Side chain substitutions in a nanobody against gibberellin regulated protein

The starting design is a nanobody set against gibberellin regulated protein from flowering plants (Mesangiospermae).

Target sequence: MLSEKAKELENPSGPIHKEGGEGSLTIGQCPAACNVRCSATSHKKPCLFYCNYCCNKCLCVPSGTYGHKEECPCYNNWKTQEGGPKCP

Starting nanobody: QVQLQESGGGLVQAGGSLRLSCAASGRTGSIDDIGWFRQAPGKEREFVATVDPRTGITVYADFVKGRFTLSRDNAKNMVYLQMNSLKPEDTAVYYCGAWRISYRGGRNDPTVYWGQGTQVTVSS

Predicted starting complex, target first:
Amino acid sequence: MLSEKAKELENPSGPIHKEGGEGSLTIGQCPAACNVRCSATSHKKPCLFYCNYCCNKCLCVPSGTYGHKEECPCYNNWKTQEGGPKCP
Amino acid sequence: QVQLQESGGGLVQAGGSLRLSCAASGRTGSIDDIGWFRQAPGKEREFVATVDPRTGITVYADFVKGRFTLSRDNAKNMVYLQMNSLKPEDTAVYYCGAWRISYRGGRNDPTVYWGQGTQVTVSS
């Protein structure tokens, strides 16, 4: 059985789950991960939409409320028509 | 601006199918994403399916489970939602939505355009 560590802040571990990176989440886990990612913005609704949109493709959300996008290359590399980042 | 007009809604029996259409017009060249949302009475509008028209990457909500297929006709600026195996819980107003994303001050600033919605009612 996976330990309480899999649910702790810095130690989400298990035989199949890796800490961060592509494919580290299931689609069902995206909403919770995005609630964390978007917790600091005043533009919560658009943040949640694009975070979940990107997570549904990439199965990865960067840690924290900003930065760390190198953890999720798929998420980091998705760009808008203007060339800016699509994913928050 | 971008104008969106939905069509194809109606009443259908459970297990049936409908095809929704969304015609986009106006300044469509700046759209970063286009697709479908739905809103049942007393609920928030929820994501159904969208596509990034530049990459063709399509994303579906988990509840779709292969029952709906989003497709496009780029020449006509049309987006379609083929809905199969419909269930009573699919009853909602379906909205076409489009997004243009501007990057300002270190963050994305999306502009969202909505159609008026088309009612889909699935009877048991």

Numbering runs sequentially along each chain, without an antibody scheme. The nanobody's framework and CDR loops cover a helical face bearing target F49, Y50 and Y53, and all three CDRs reach the target loop that includes W78 and K86. All structures and outcomes here come from a structure prediction model, so real binding may differ.

Each candidate alters the baseline, the best design so far. Binder R107, in CDR3, rests against target H43 and hydrogen bonds to it. What does R107D do? The model finds binding about as likely as before, so the baseline stays. Aspartate only grazes H43, while binder W99 gains a hydrogen bond to target Y50. The H43 contact appears dispensable.

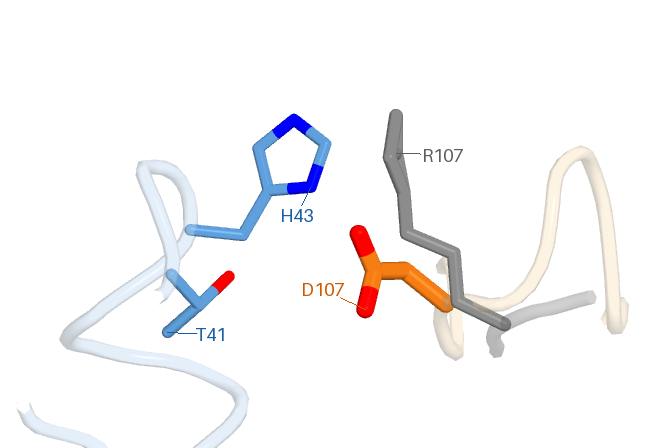
R107D near target T41 and H43, with the old side chain gray, the new one orange and target residues blue. Each close-up shows one of several predicted models, with close polar atoms joined by dashes; some don't hold up in repeat predictions, and the text doesn't count them.

Binder S30 grazes target Q81, D33 hydrogen bonds to target Y50 and Y53, and D52 to target W78. Both aspartates form salt bridges with target K86. How do S30N, D33Y and D52S fare together? This candidate is far less likely to bind, by the model, and is dropped. It cannot be placed reliably. Removing both acids around K86 is a plausible cause, though the substitutions are not separated here.

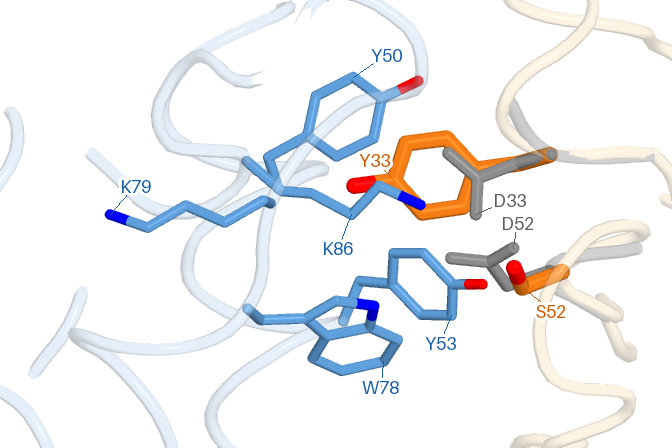
D33Y and D52S laid onto the earlier pose, near target Y50, Y53, W78 and K86.

What if R107L puts a nonpolar side chain where the binder's arginine bonds to target H43? Predicted binding is essentially unchanged, and arginine stays. Leucine lies against H43 without a hydrogen bond, again suggesting that the bond adds little.

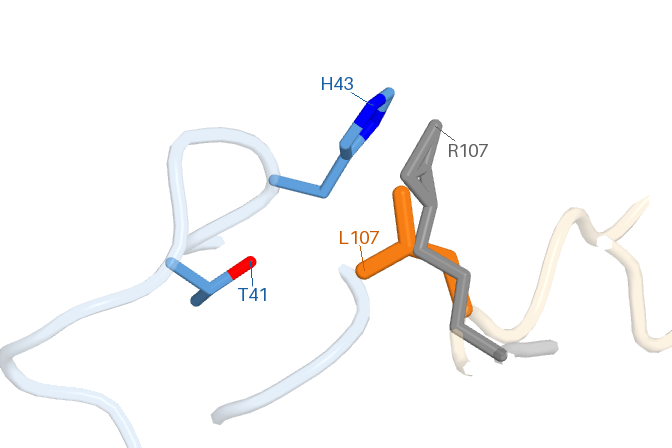
R107L beside target T41 and H43.

Binder W99, in CDR3, lies against target F49 and Y50. What follows from W99L? By the model, binding becomes more likely, and this is the new baseline. Leucine keeps the Y50 contact, although binder T50 loses its contact with target Y53. A smaller hydrophobic group may fit more easily, but the contacts alone do not explain the gain.

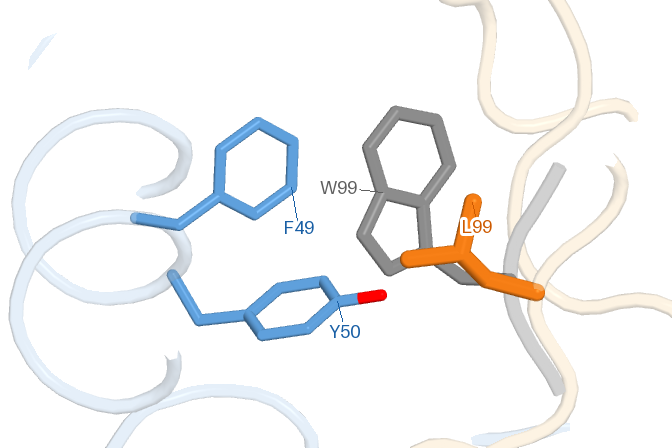
W99L beside target F49 and Y50.

Binder P53 has no steady target contact, N108 hydrogen bonds to the backbone of target P85 and K86, and P110 rests on target P46 and Y50. What comes of combining P53R, N108R and P110E? The model rates this candidate more likely to bind, and all three carry forward. R53 brushes target Q81, while R108 and E110 keep their predecessors' partners. Binder Y103 gains contact with target G84 and a bond to the P85 backbone, but binder D32 and R107 lose bonds to target K86 and H43, respectively. No single substitution can take the credit.

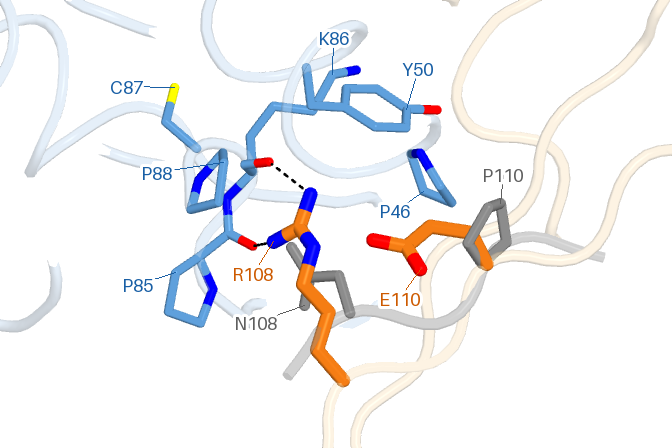
N108R and P110E near target P46, Y50, P85 and K86.

Binder D33, in CDR1, bonds to target Y50 and Y53 and pairs with target K86. How does D33L compare? Binding is far less likely in the prediction, so aspartate stays. No reliable arrangement emerges, probably because leucine offers neither the charge nor the hydrogen bond acceptors.

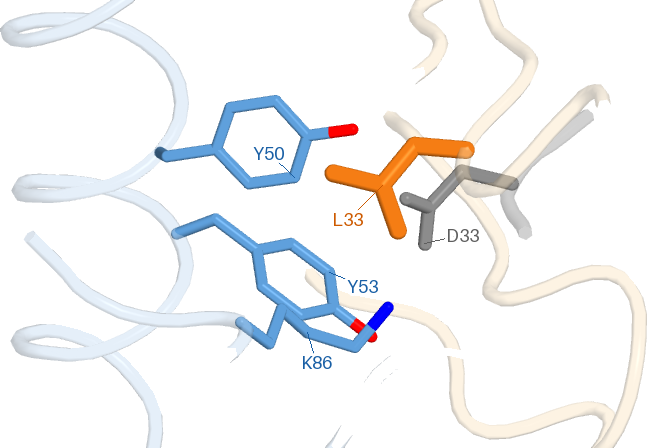
D33L among target Y50, Y53 and K86.

Binder I101, in CDR3, nestles against target Y50, T80 and K86. What happens when I101V trims away one carbon? The candidate is more likely to bind, by the model, and becomes the baseline. Valine still meets Y50 and T80, while binder D33, F47 and T50 now pack against target K86, Y53 and F49, respectively. Less bulk may let these neighbors settle closer.

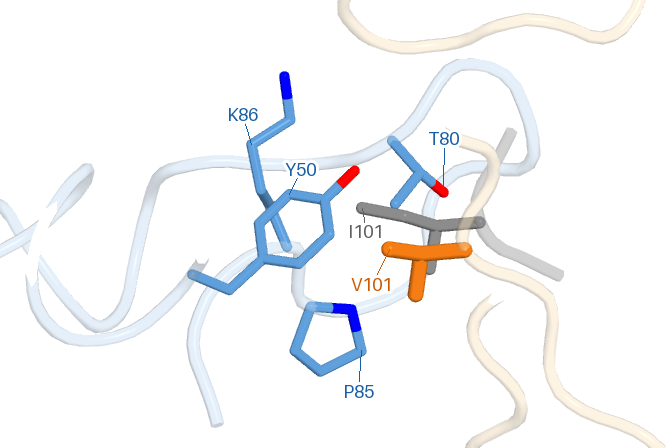
I101V among target Y50, T80, P85 and K86.

Binder E110 lies against target P46 and Y50. What is the effect of E110N? The modelled chance of binding falls, and glutamate is kept. Asparagine touches the same residues, but binder D33 loses packing with target Y50 and K86, as does binder T50 with target F49. Position 110 may influence how the surrounding surface seats.

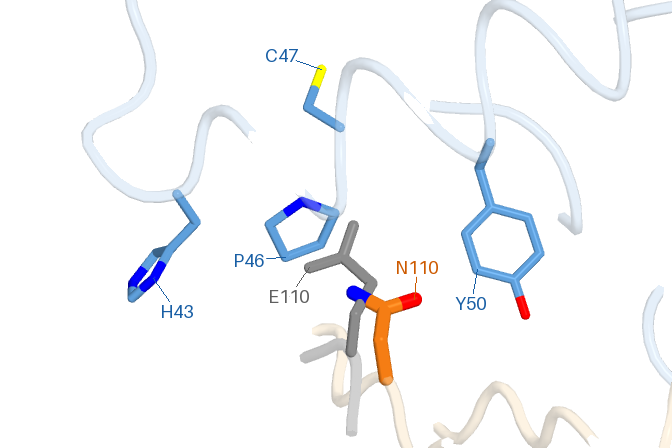
E110N near target H43, P46, C47 and Y50.

Binder R108 bonds to the backbone of target P85 and K86 and leans on target P88. What does reversing its charge with R108D do? The model makes binding far less likely, so arginine remains. Aspartate leaves that loop for target H43, and packing is lost at target K86, Y53 and K57. Asparagine and arginine can both donate hydrogen bonds to backbone carbonyls, whereas aspartate cannot, which probably explains the difference.

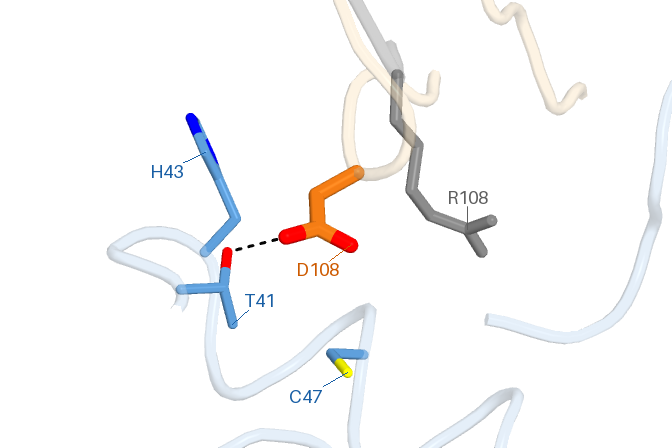
R108D, with the old binder laid onto the new pose, near target T41, H43 and C47.

Binder S30 and V51 only skim target Q81 and Y53, respectively, while binder I57 rests on target K57 and W78. How does a candidate with S30R, V51F and I57T fare? It is predicted to be more likely to bind and takes over as the baseline. R30 forms a salt bridge with target E82, while F51 and T57 keep the earlier contacts. The bridge is the visible change, but the gain belongs to the group.

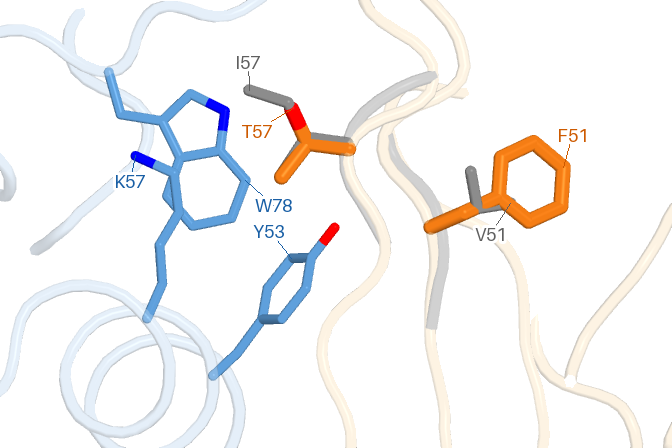
I57T and V51F near target Y53, K57 and W78.

Binder V101 sits against target Y50 and T80. What does V101S bring? Binding becomes far less likely, by the model, and valine stays. Serine hardly reaches target Y50, T80 and E82, and binder D33 loses its hydrogen bond to Y50. This site seems to need nonpolar bulk, with valine a better size than isoleucine.

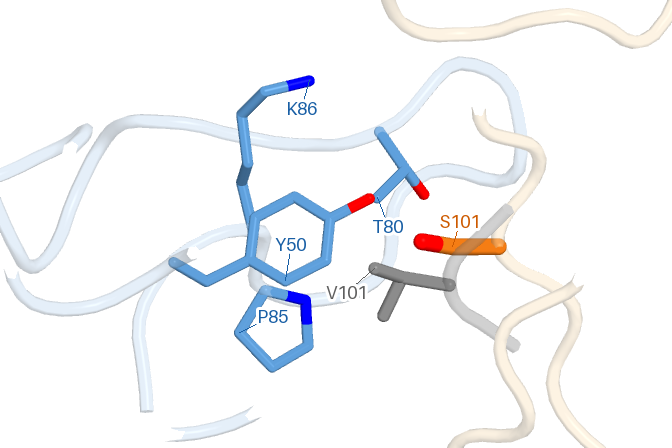
V101S among target Y50, T80, P85 and K86.

Binder D52, in CDR2, bonds to target Y53 through its backbone, hydrogen bonds to target W78 and pairs with target K86. What does D52S do alone? The model judges the candidate less likely to bind, and it is set aside. Serine retains only a faint contact with K86, suggesting that the carboxylate helps hold both the lysine and the tryptophan.

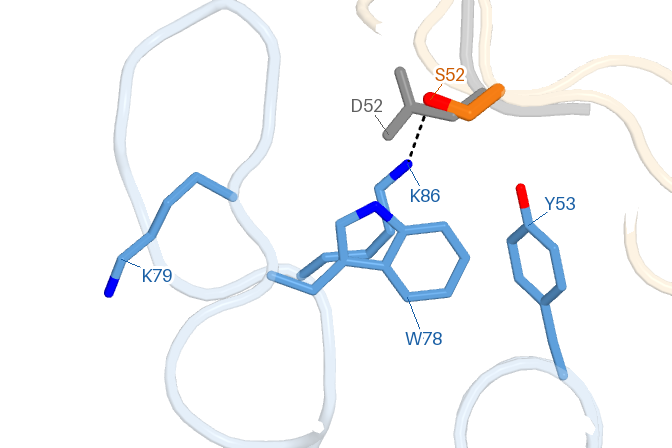
D52S near target Y53, W78, K79 and K86.

In the current baseline, binder L99 touches target F49 and Y50. How does its isomer fare in L99I? The predicted likelihood of binding drops, so leucine is retained. Isoleucine meets both rings, but binder F47 and R108 lose contact with target N56 and P88, respectively. Branching nearer the backbone may shift the fit.

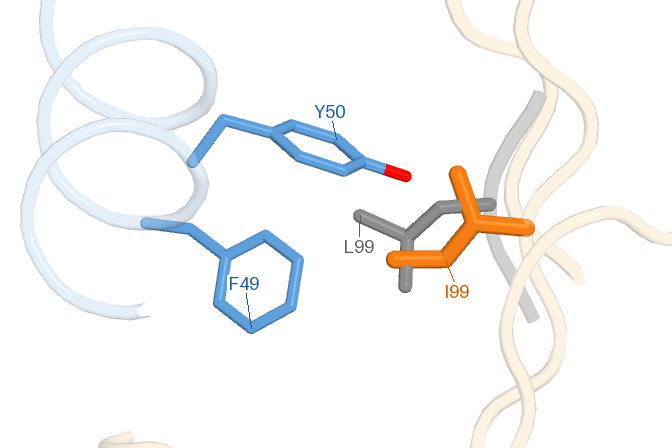
L99I beside target F49 and Y50.

Binder D33 now packs against target Y50, Y53 and K86 as well as bonding to them. What results from D33G? By the model, this candidate is far less likely to bind, and the baseline holds. There is no dependable placement. With both glycine and leucine failing, the carboxylate itself appears to matter.

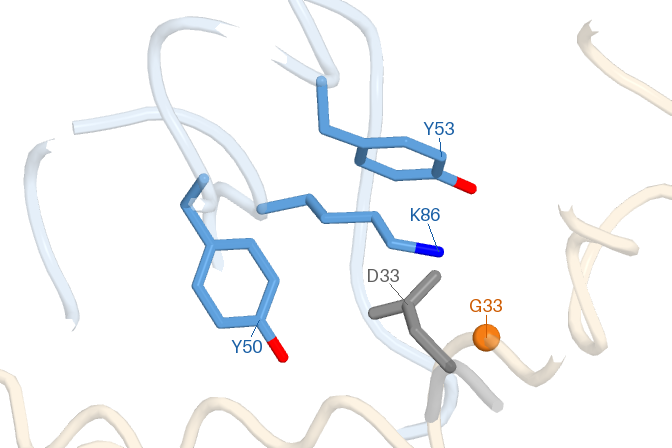
D33G among target Y50, Y53 and K86.

Binder R54, in CDR2, lies along target Q81. What does R54L change? The modelled prospect of binding is much the same, and arginine stays. Leucine also rests on Q81, so the charge seems unnecessary.

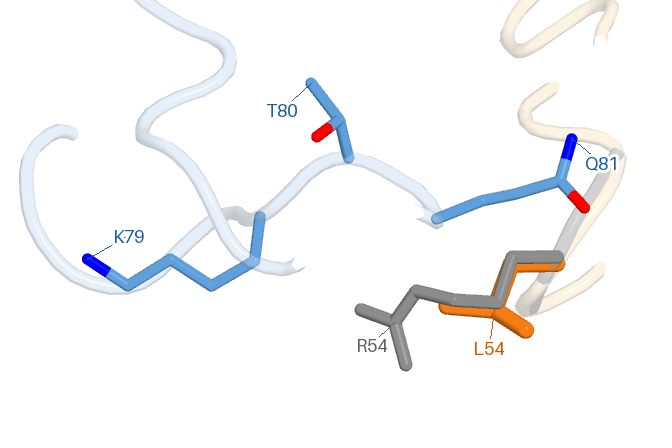
R54L near target K79, T80 and Q81.

Binder R30 forms a salt bridge with target E82. How does R30K compare? It is about equally likely to bind, by the model, and is not adopted. Lysine only brushes target Q81 and E82, which argues against the bridge alone explaining the earlier gain.

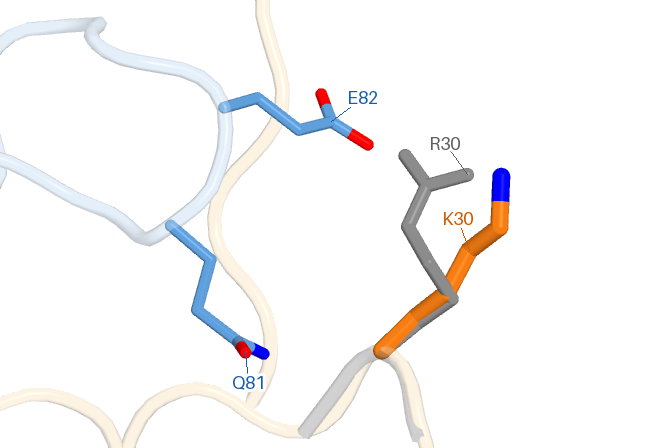
R30K beside target Q81 and E82.

The best design overall carries S30R, V51F, P53R, I57T, W99L, I101V, N108R and P110E. The model is confident of its interface and finds it far more likely to bind than the start.

Final nanobody: QVQLQESGGGLVQAGGSLRLSCAASGRTGRIDDIGWFRQAPGKEREFVATFDRRTGTTVYADFVKGRFTLSRDNAKNMVYLQMNSLKPEDTAVYYCGALRVSYRGGRRDETVYWGQGTQVTVSS

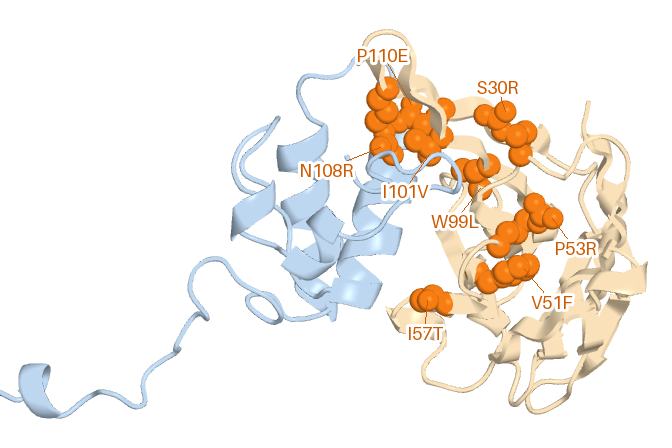
The final complex, with the target pale blue, the binder pale orange and side chains that differ from the start as orange spheres.

The predictions favor aspartates at binder positions 33 and 52, which share target K86 and hydrogen bond to the aromatic residues around it. Against target F49, Y50 and T80, they favor hydrophobic side chains of particular shape: leucine at binder 99 over tryptophan or isoleucine, and valine at 101 over isoleucine. Binder F37, F47, T50 and V59 cover more of the helical face, though none is varied here.

Binder position 108 appears to need a hydrogen bond donor for the backbone of target P85 and K86, and 110 does better with glutamate than asparagine. Binder positions 54 and 107 tolerate the changes tried, and 30 accepts lysine for arginine. The changes to avoid, by the model, are removing either key aspartate, placing an acid at 108, and making 101 small and polar.